The starting design is a 112-residue nanobody that finds no reliable seat, in modelling, on its target, bacterial ribose-5-phosphate isomerase B.

Target sequence: MIALGSDHGGFALKQHIKTYLDSRGIAWKDFGCDSTESCDYPDFGAAAAKAVASGECEKGIVVCTTGIGISITANKVKGIRCALCRDVLSAELTRKHNNANMLALAGGFTGPFEAEHIVSAFLDTEFEGGRHERRVNKMMALED

Starting nanobody: EVQLVESGGGLVQAGGSLRLSCVASGIISNLYQMAWYRQPPGNERDWVATILRDLTFYADSVKGRFTVSRDNAKNTLYLQMNSLEPEDTATYYCWDQNRMIWGQGTLVTVSS

All structures and outcomes here come from computation rather than experiment. Numbering runs sequentially along each chain, not by an antibody scheme, and every swap is made in the running best, initially the starting nanobody.

## Mutant 1

L31->W and Q33->N in CDR1 accompany Q97->Y in CDR3; the old residues have no assignable partners. Is this mutant predicted to bind less or more avidly than the running best?

Less avidly. The added aromatic rings bring no settled pose, so contacts cannot explain the decline.

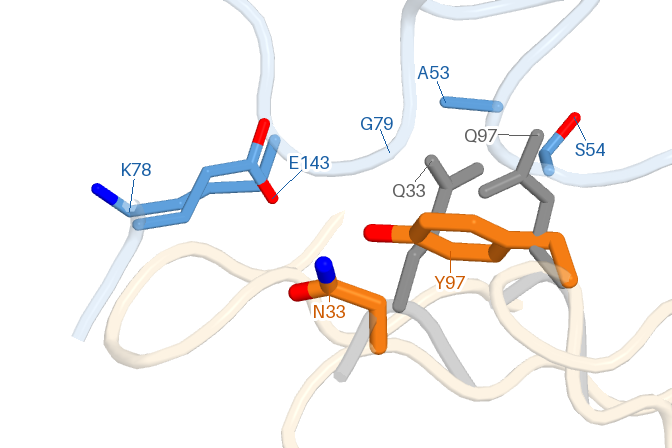
Q97->Y and Q33->N (old side chains gray, new orange) with target A53, S54, K78 and E143 (blue), the old binder overlaid on the new pose. Each close-up shows one of several predicted models, with close polar atoms joined by dashes; the description keeps to bonds found in a majority of the models.

## Mutant 2

Which direction does predicted binding move with L31->G and, in CDR2, R53->K?

Downward. Glycine removes a hydrophobic side chain and lysine keeps the positive charge, but placement remains uncertain.

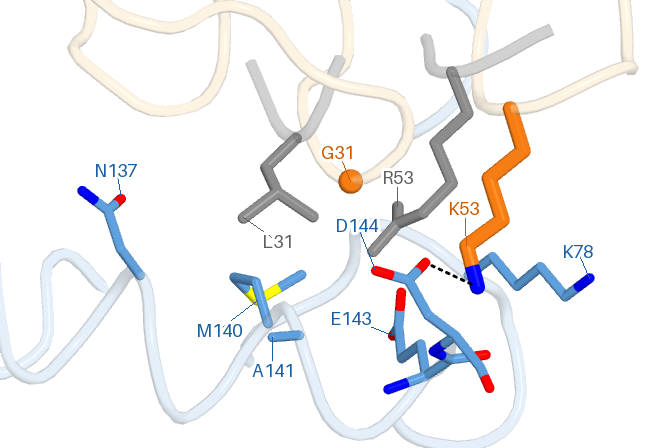
R53->K and L31->G with target K78, M140 and D144.

## Mutant 3

If you tried T50->Q and R53->N in CDR2 with N98->S in CDR3, what would you anticipate?

A decline is predicted. These neutral, polar side chains could form hydrogen bonds, yet no dependable interface emerges.

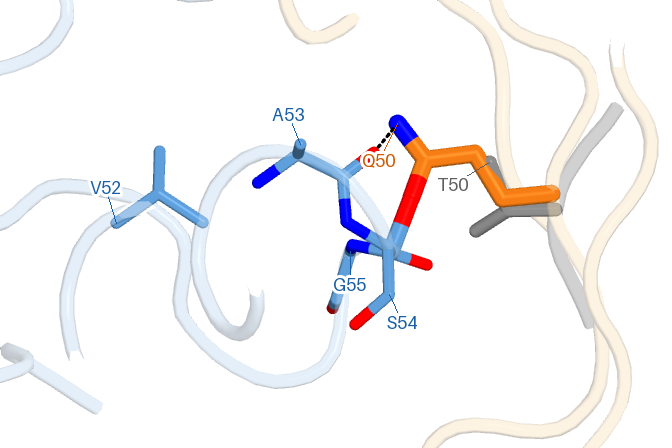
T50->Q with target V52 through G55.

## Mutant 4

How would you characterise the effect of Y32->F in CDR1 with N98->L and R99->K in CDR3?

Unfavourable: modelled binding suffers. Positions 32 and 98 become more hydrophobic without fixing the nanobody in place.

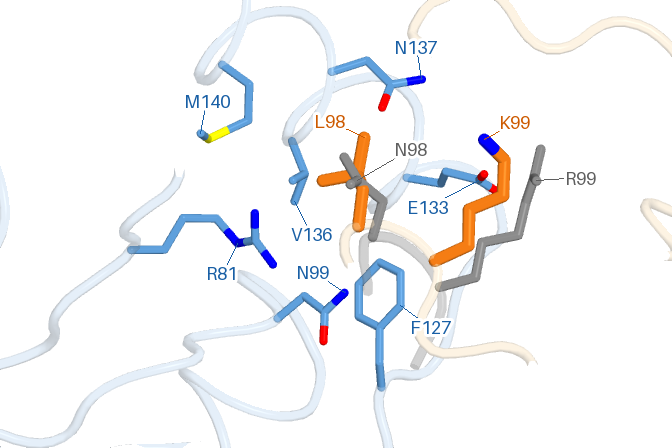
N98->L and R99->K with target R81, E133 and M140.

## Mutant 5

With Q33->M in CDR1 and L52->D and R53->H in CDR2, should we expect less or more avid binding?

Less avid, by prediction. CDR2 shifts toward negative charge, but without a trustworthy pose the cause is unknown.

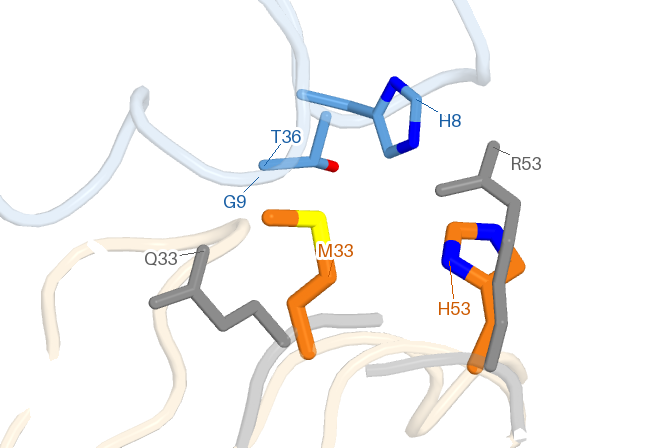
Q33->M and R53->H with target H8, G9 and T36, the old binder overlaid on the new pose.

## Mutant 6

Where does computed binding go with L31->F, L52->F and M100->L, one swap in each CDR?

Downward. Reshaping these hydrophobic side chains leaves the docking unresolved.

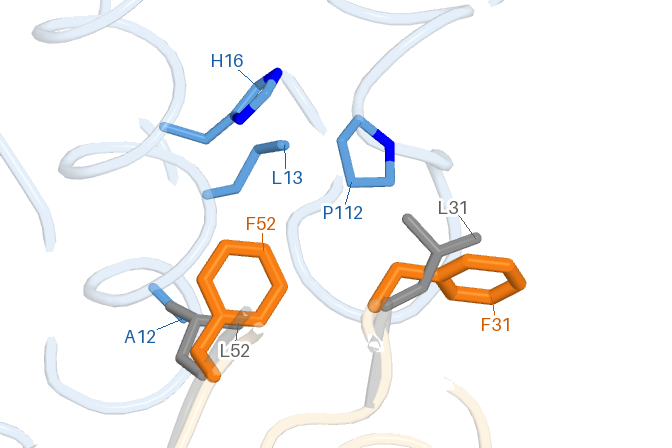
L52->F and L31->F with target L13, H16 and P112, the old binder overlaid on the new pose.

## Mutant 7

What would you anticipate from Q33->L, R99->Q and M100->E, which make CDR1 greasier and CDR3 more negative?

A predicted decline, with no credible pose to interpret.

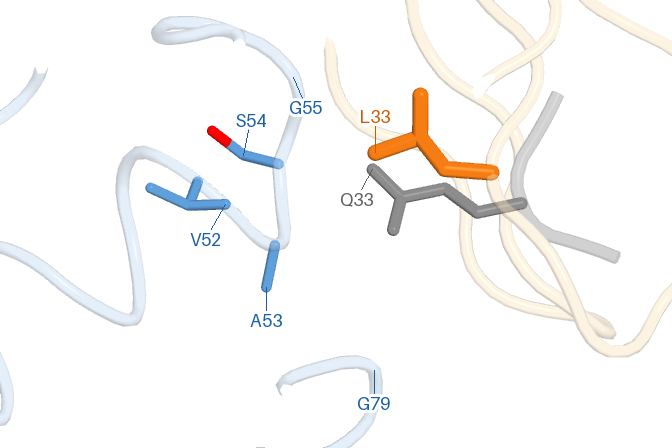
Q33->L with target A53, S54 and G79.

## Mutant 8

L31->S and, in CDR2, F57->S trade hydrophobic side chains for small polar ones. How would you describe the effect?

Unfavourable: predicted binding suffers and the orientation stays undetermined. The starting design is still the running best.

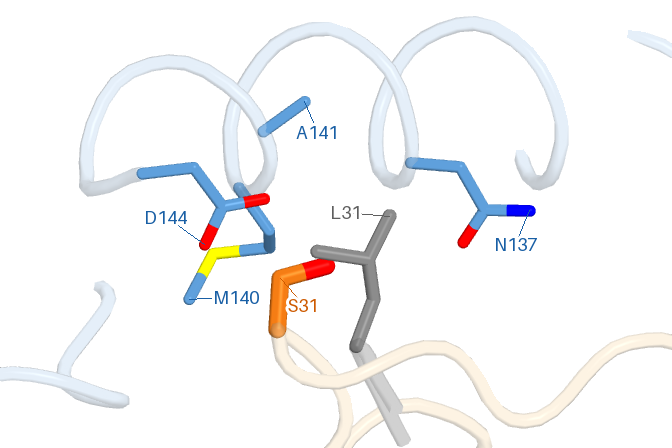
L31->S with target N137, M140 and D144.

## Mutant 9

R53->G, Q97->F and M100->E replace residues with no established partners. Is this mutant expected to bind less or more avidly?

Far more avidly, by prediction, and it becomes the running best. A defined pose appears: binder E100 forms salt bridges with target K59 and R95 and rests against target N99. Binder F97 lies on target G55, while binder G53 has no lasting partner.

Plausibly the acid suits this basic patch, and the ring covers backbone that glycine leaves exposed. No swap earns sole credit; M100->E did not suffice in mutant 7.

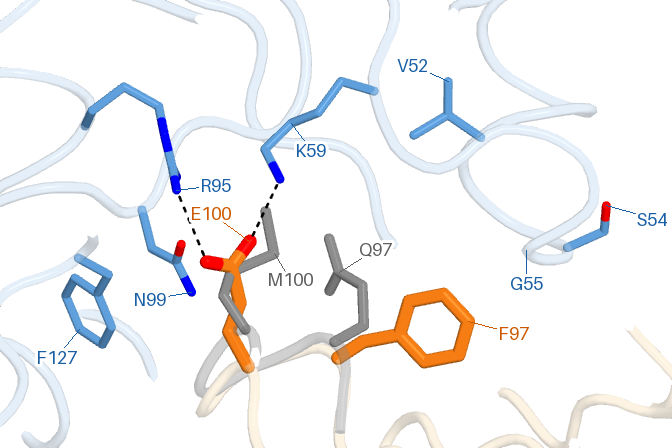
M100->E and Q97->F with target G55, K59, R95 and N99.

## Mutant 10

Binder S29 in CDR1 hydrogen-bonds to target N137, and binder L52 leans on target K78. Which way does predicted binding move with S29->D and L52->I?

Downward. D29 holds no steady contact, and I52 shifts to target A53. Losing either the hydrogen bond or the lysine packing could be responsible.

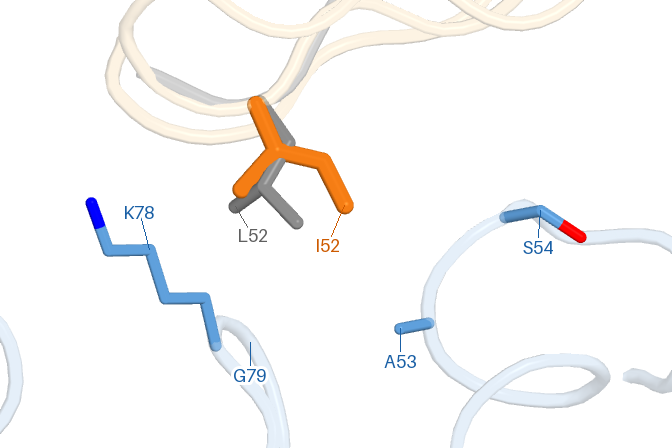
L52->I with target A53 and K78.

## Mutant 11

Binder G53 has no regular partner, F57 rests on target S54, and N98 hydrogen-bonds to target R81 and, through backbone, target N99. What would you anticipate from G53->K, F57->Y and N98->L?

A large predicted decline, although K53 gains a salt bridge to target D144 and Y57 stays on S54. L98 keeps the backbone bond and meets target V136 but loses the R81 bond. Elsewhere, binder Y32 stops packing against target E143 and D144, as does binder E100 against target N99. These losses may outweigh the new charge pair.

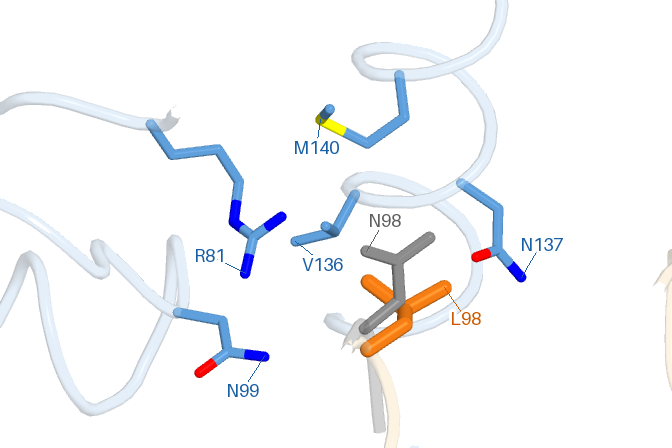
N98->L with target R81, N99 and V136.

## Mutant 12

Binder S29 bonds to target N137, while binder E100 pairs with target K59 and R95. How would you characterise S29->L with E100->D?

Strongly unfavourable: modelled binding suffers and the pose becomes unreliable. Leucine cannot supply serine's hydrogen bond, and aspartate may be too short for glutamate's partners; either could matter.

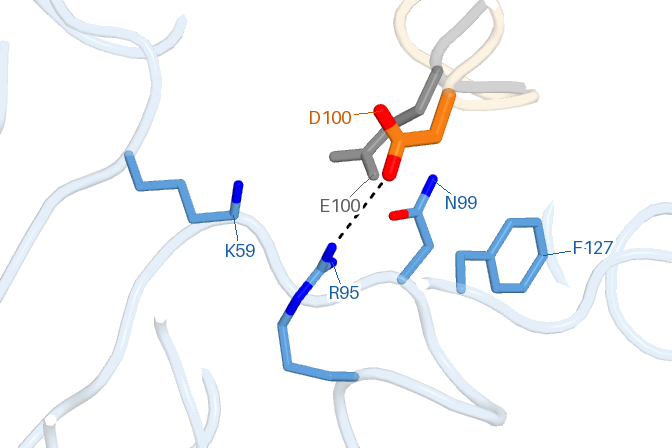
E100->D with target K59, R95 and N99.

## Mutant 13

Binder Y32 hydrogen-bonds to target E143 and nestles against it and D144; binder E100 faces the basic patch. Do Y32->F and E100->R make predicted binding less or more avid?

Far less avid, and no clear pose survives. Phenylalanine lacks the hydrogen-bonding hydroxyl, and arginine probably meets repulsion from target K59 and R95, though the effects cannot be separated.

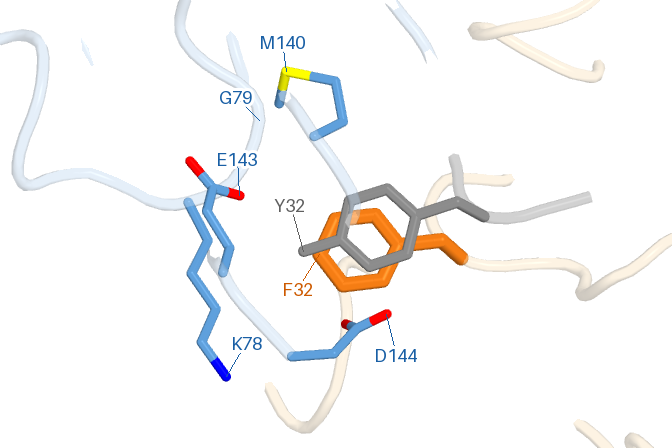
Y32->F with target M140, E143 and D144.

## Mutant 14

S29->E, F97->W and E100->M alter the residues touching target N137, G55 and the basic patch, respectively. Which direction does computed binding take?

Sharply downward, with the placement again uncertain. Methionine cannot form salt bridges, tryptophan may crowd the surface, and glutamate may fit poorly where serine sat.

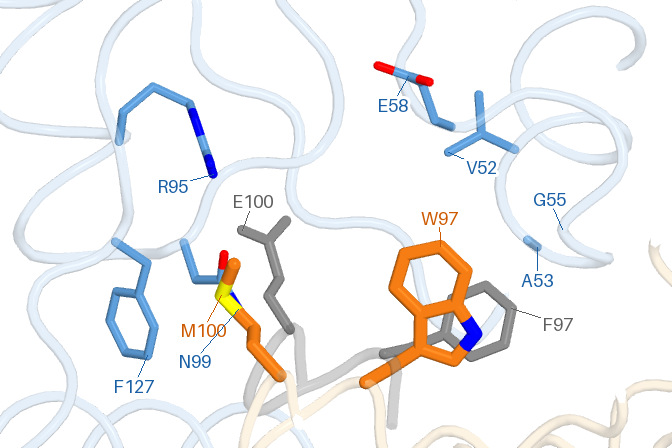
F97->W and E100->M with target G55, R95 and N99.

## Mutant 15

Binder L52 touches target K78, F57 touches target S54, and N98 bonds to target R81 and N99. If you tried L52->I, F57->Y and N98->L, what would you expect?

A predicted improvement, making this the running best. I52 spans target A53 and K78, Y57 stays on S54, and binder F97 now reaches S54 too. L98 only grazes target R81, N137 and M140, while binder E100 loses its salt bridges and its packing against target N99.

Better packing around target A53 and S54 may repay the lost polar contacts. Mutant 11 shared F57->Y and N98->L, so the contrast points to omitting G53->K, adding L52->I, or both.

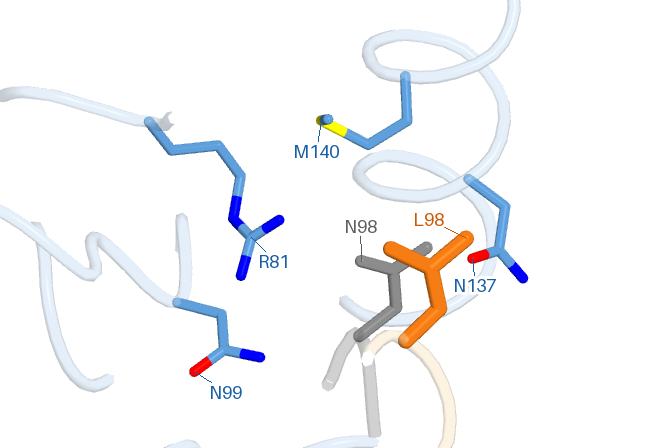
N98->L with target R81, N137 and M140.

## Mutant 16

Binder S29 now lacks a consistent partner, and L55 in CDR2 lies against target K78. How would you characterise S29->D with L55->I?

Favourable: predicted binding improves, and both swaps join the running best. D29 remains unengaged and I55 keeps K78, so the contacts do not explain the gain. Unlike in mutant 10, S29 has no hydrogen bond to lose, which may make aspartate tolerable.

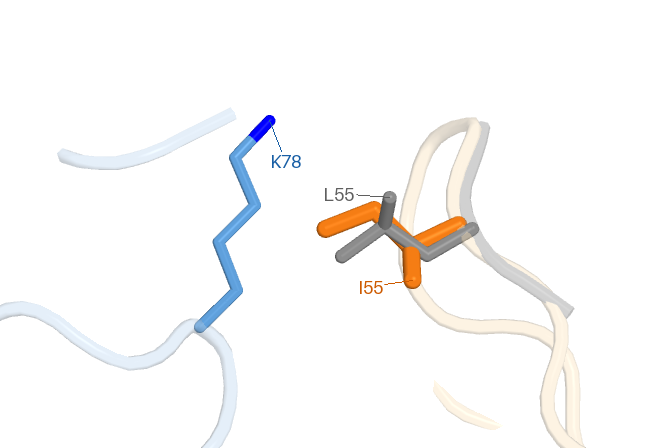
L55->I with target K78.

## Mutant 17

Binder N30 brushes target D144, Y32 holds target E143 and D144, and R99 skims target E133. With N30->L, Y32->L and R99->Y, is modelled binding less or more avid?

Far less avid in the model. L30 meets target M140 and A141, L32 meets M140, and Y99 rests on target E133. This packing probably cannot replace tyrosine's hold on the acidic residues, although Y32->L is not tested alone.

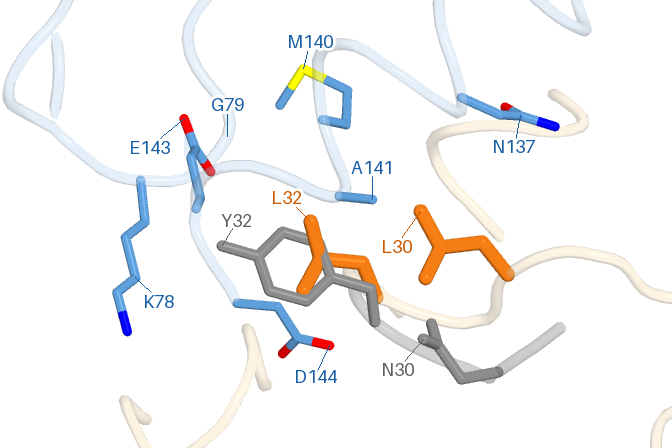
Y32->L and N30->L with target M140, A141, E143 and D144.

## The resulting design

Mutant 16 is the overall best, with a confidently modelled interface and far better predicted binding than the start. It carries S29->D, L52->I, R53->G, L55->I, F57->Y, Q97->F, N98->L and M100->E.

Final sequence: EVQLVESGGGLVQAGGSLRLSCVASGIIDNLYQMAWYRQPPGNERDWVATIIGDITYYADSVKGRFTVSRDNAKNTLYLQMNSLEPEDTATYYCWDFLREIWGQGTLVTVSS

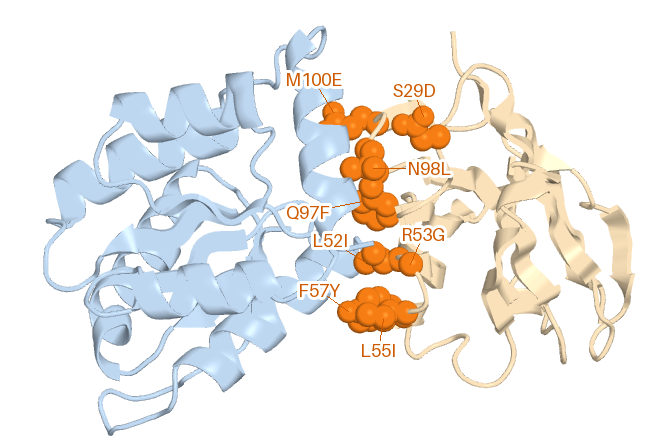
The whole final complex, target pale blue and binder pale orange, with side chains that differ from the start as orange spheres.

What does this target want? The predictions favour aromatic packing and backbone hydrogen bonds around target A53, S54 and G55. Binder Q33, T50 and framework residues Y37 and W47 bond to that backbone, while binder W47, Y57 and F97 cover the surface. Nearby, the binder's branched hydrophobic I52 and I55 lie against target K78, presumably along its hydrocarbon stem.

They also favour tyrosine at binder position 32 for target E143 and D144, and glutamate at position 100, which ends up hydrogen-bonded to target N99 rather than salt-bridged. Leucine at binder position 98 is accommodated against target M140.

The predictions discourage replacing binder Y32 or E100, enlarging F97, or putting lysine at position 53, although each warning comes from combined swaps. Judge any new contact by what it displaces, and remember that a swap found in a losing combination can belong to a winning one.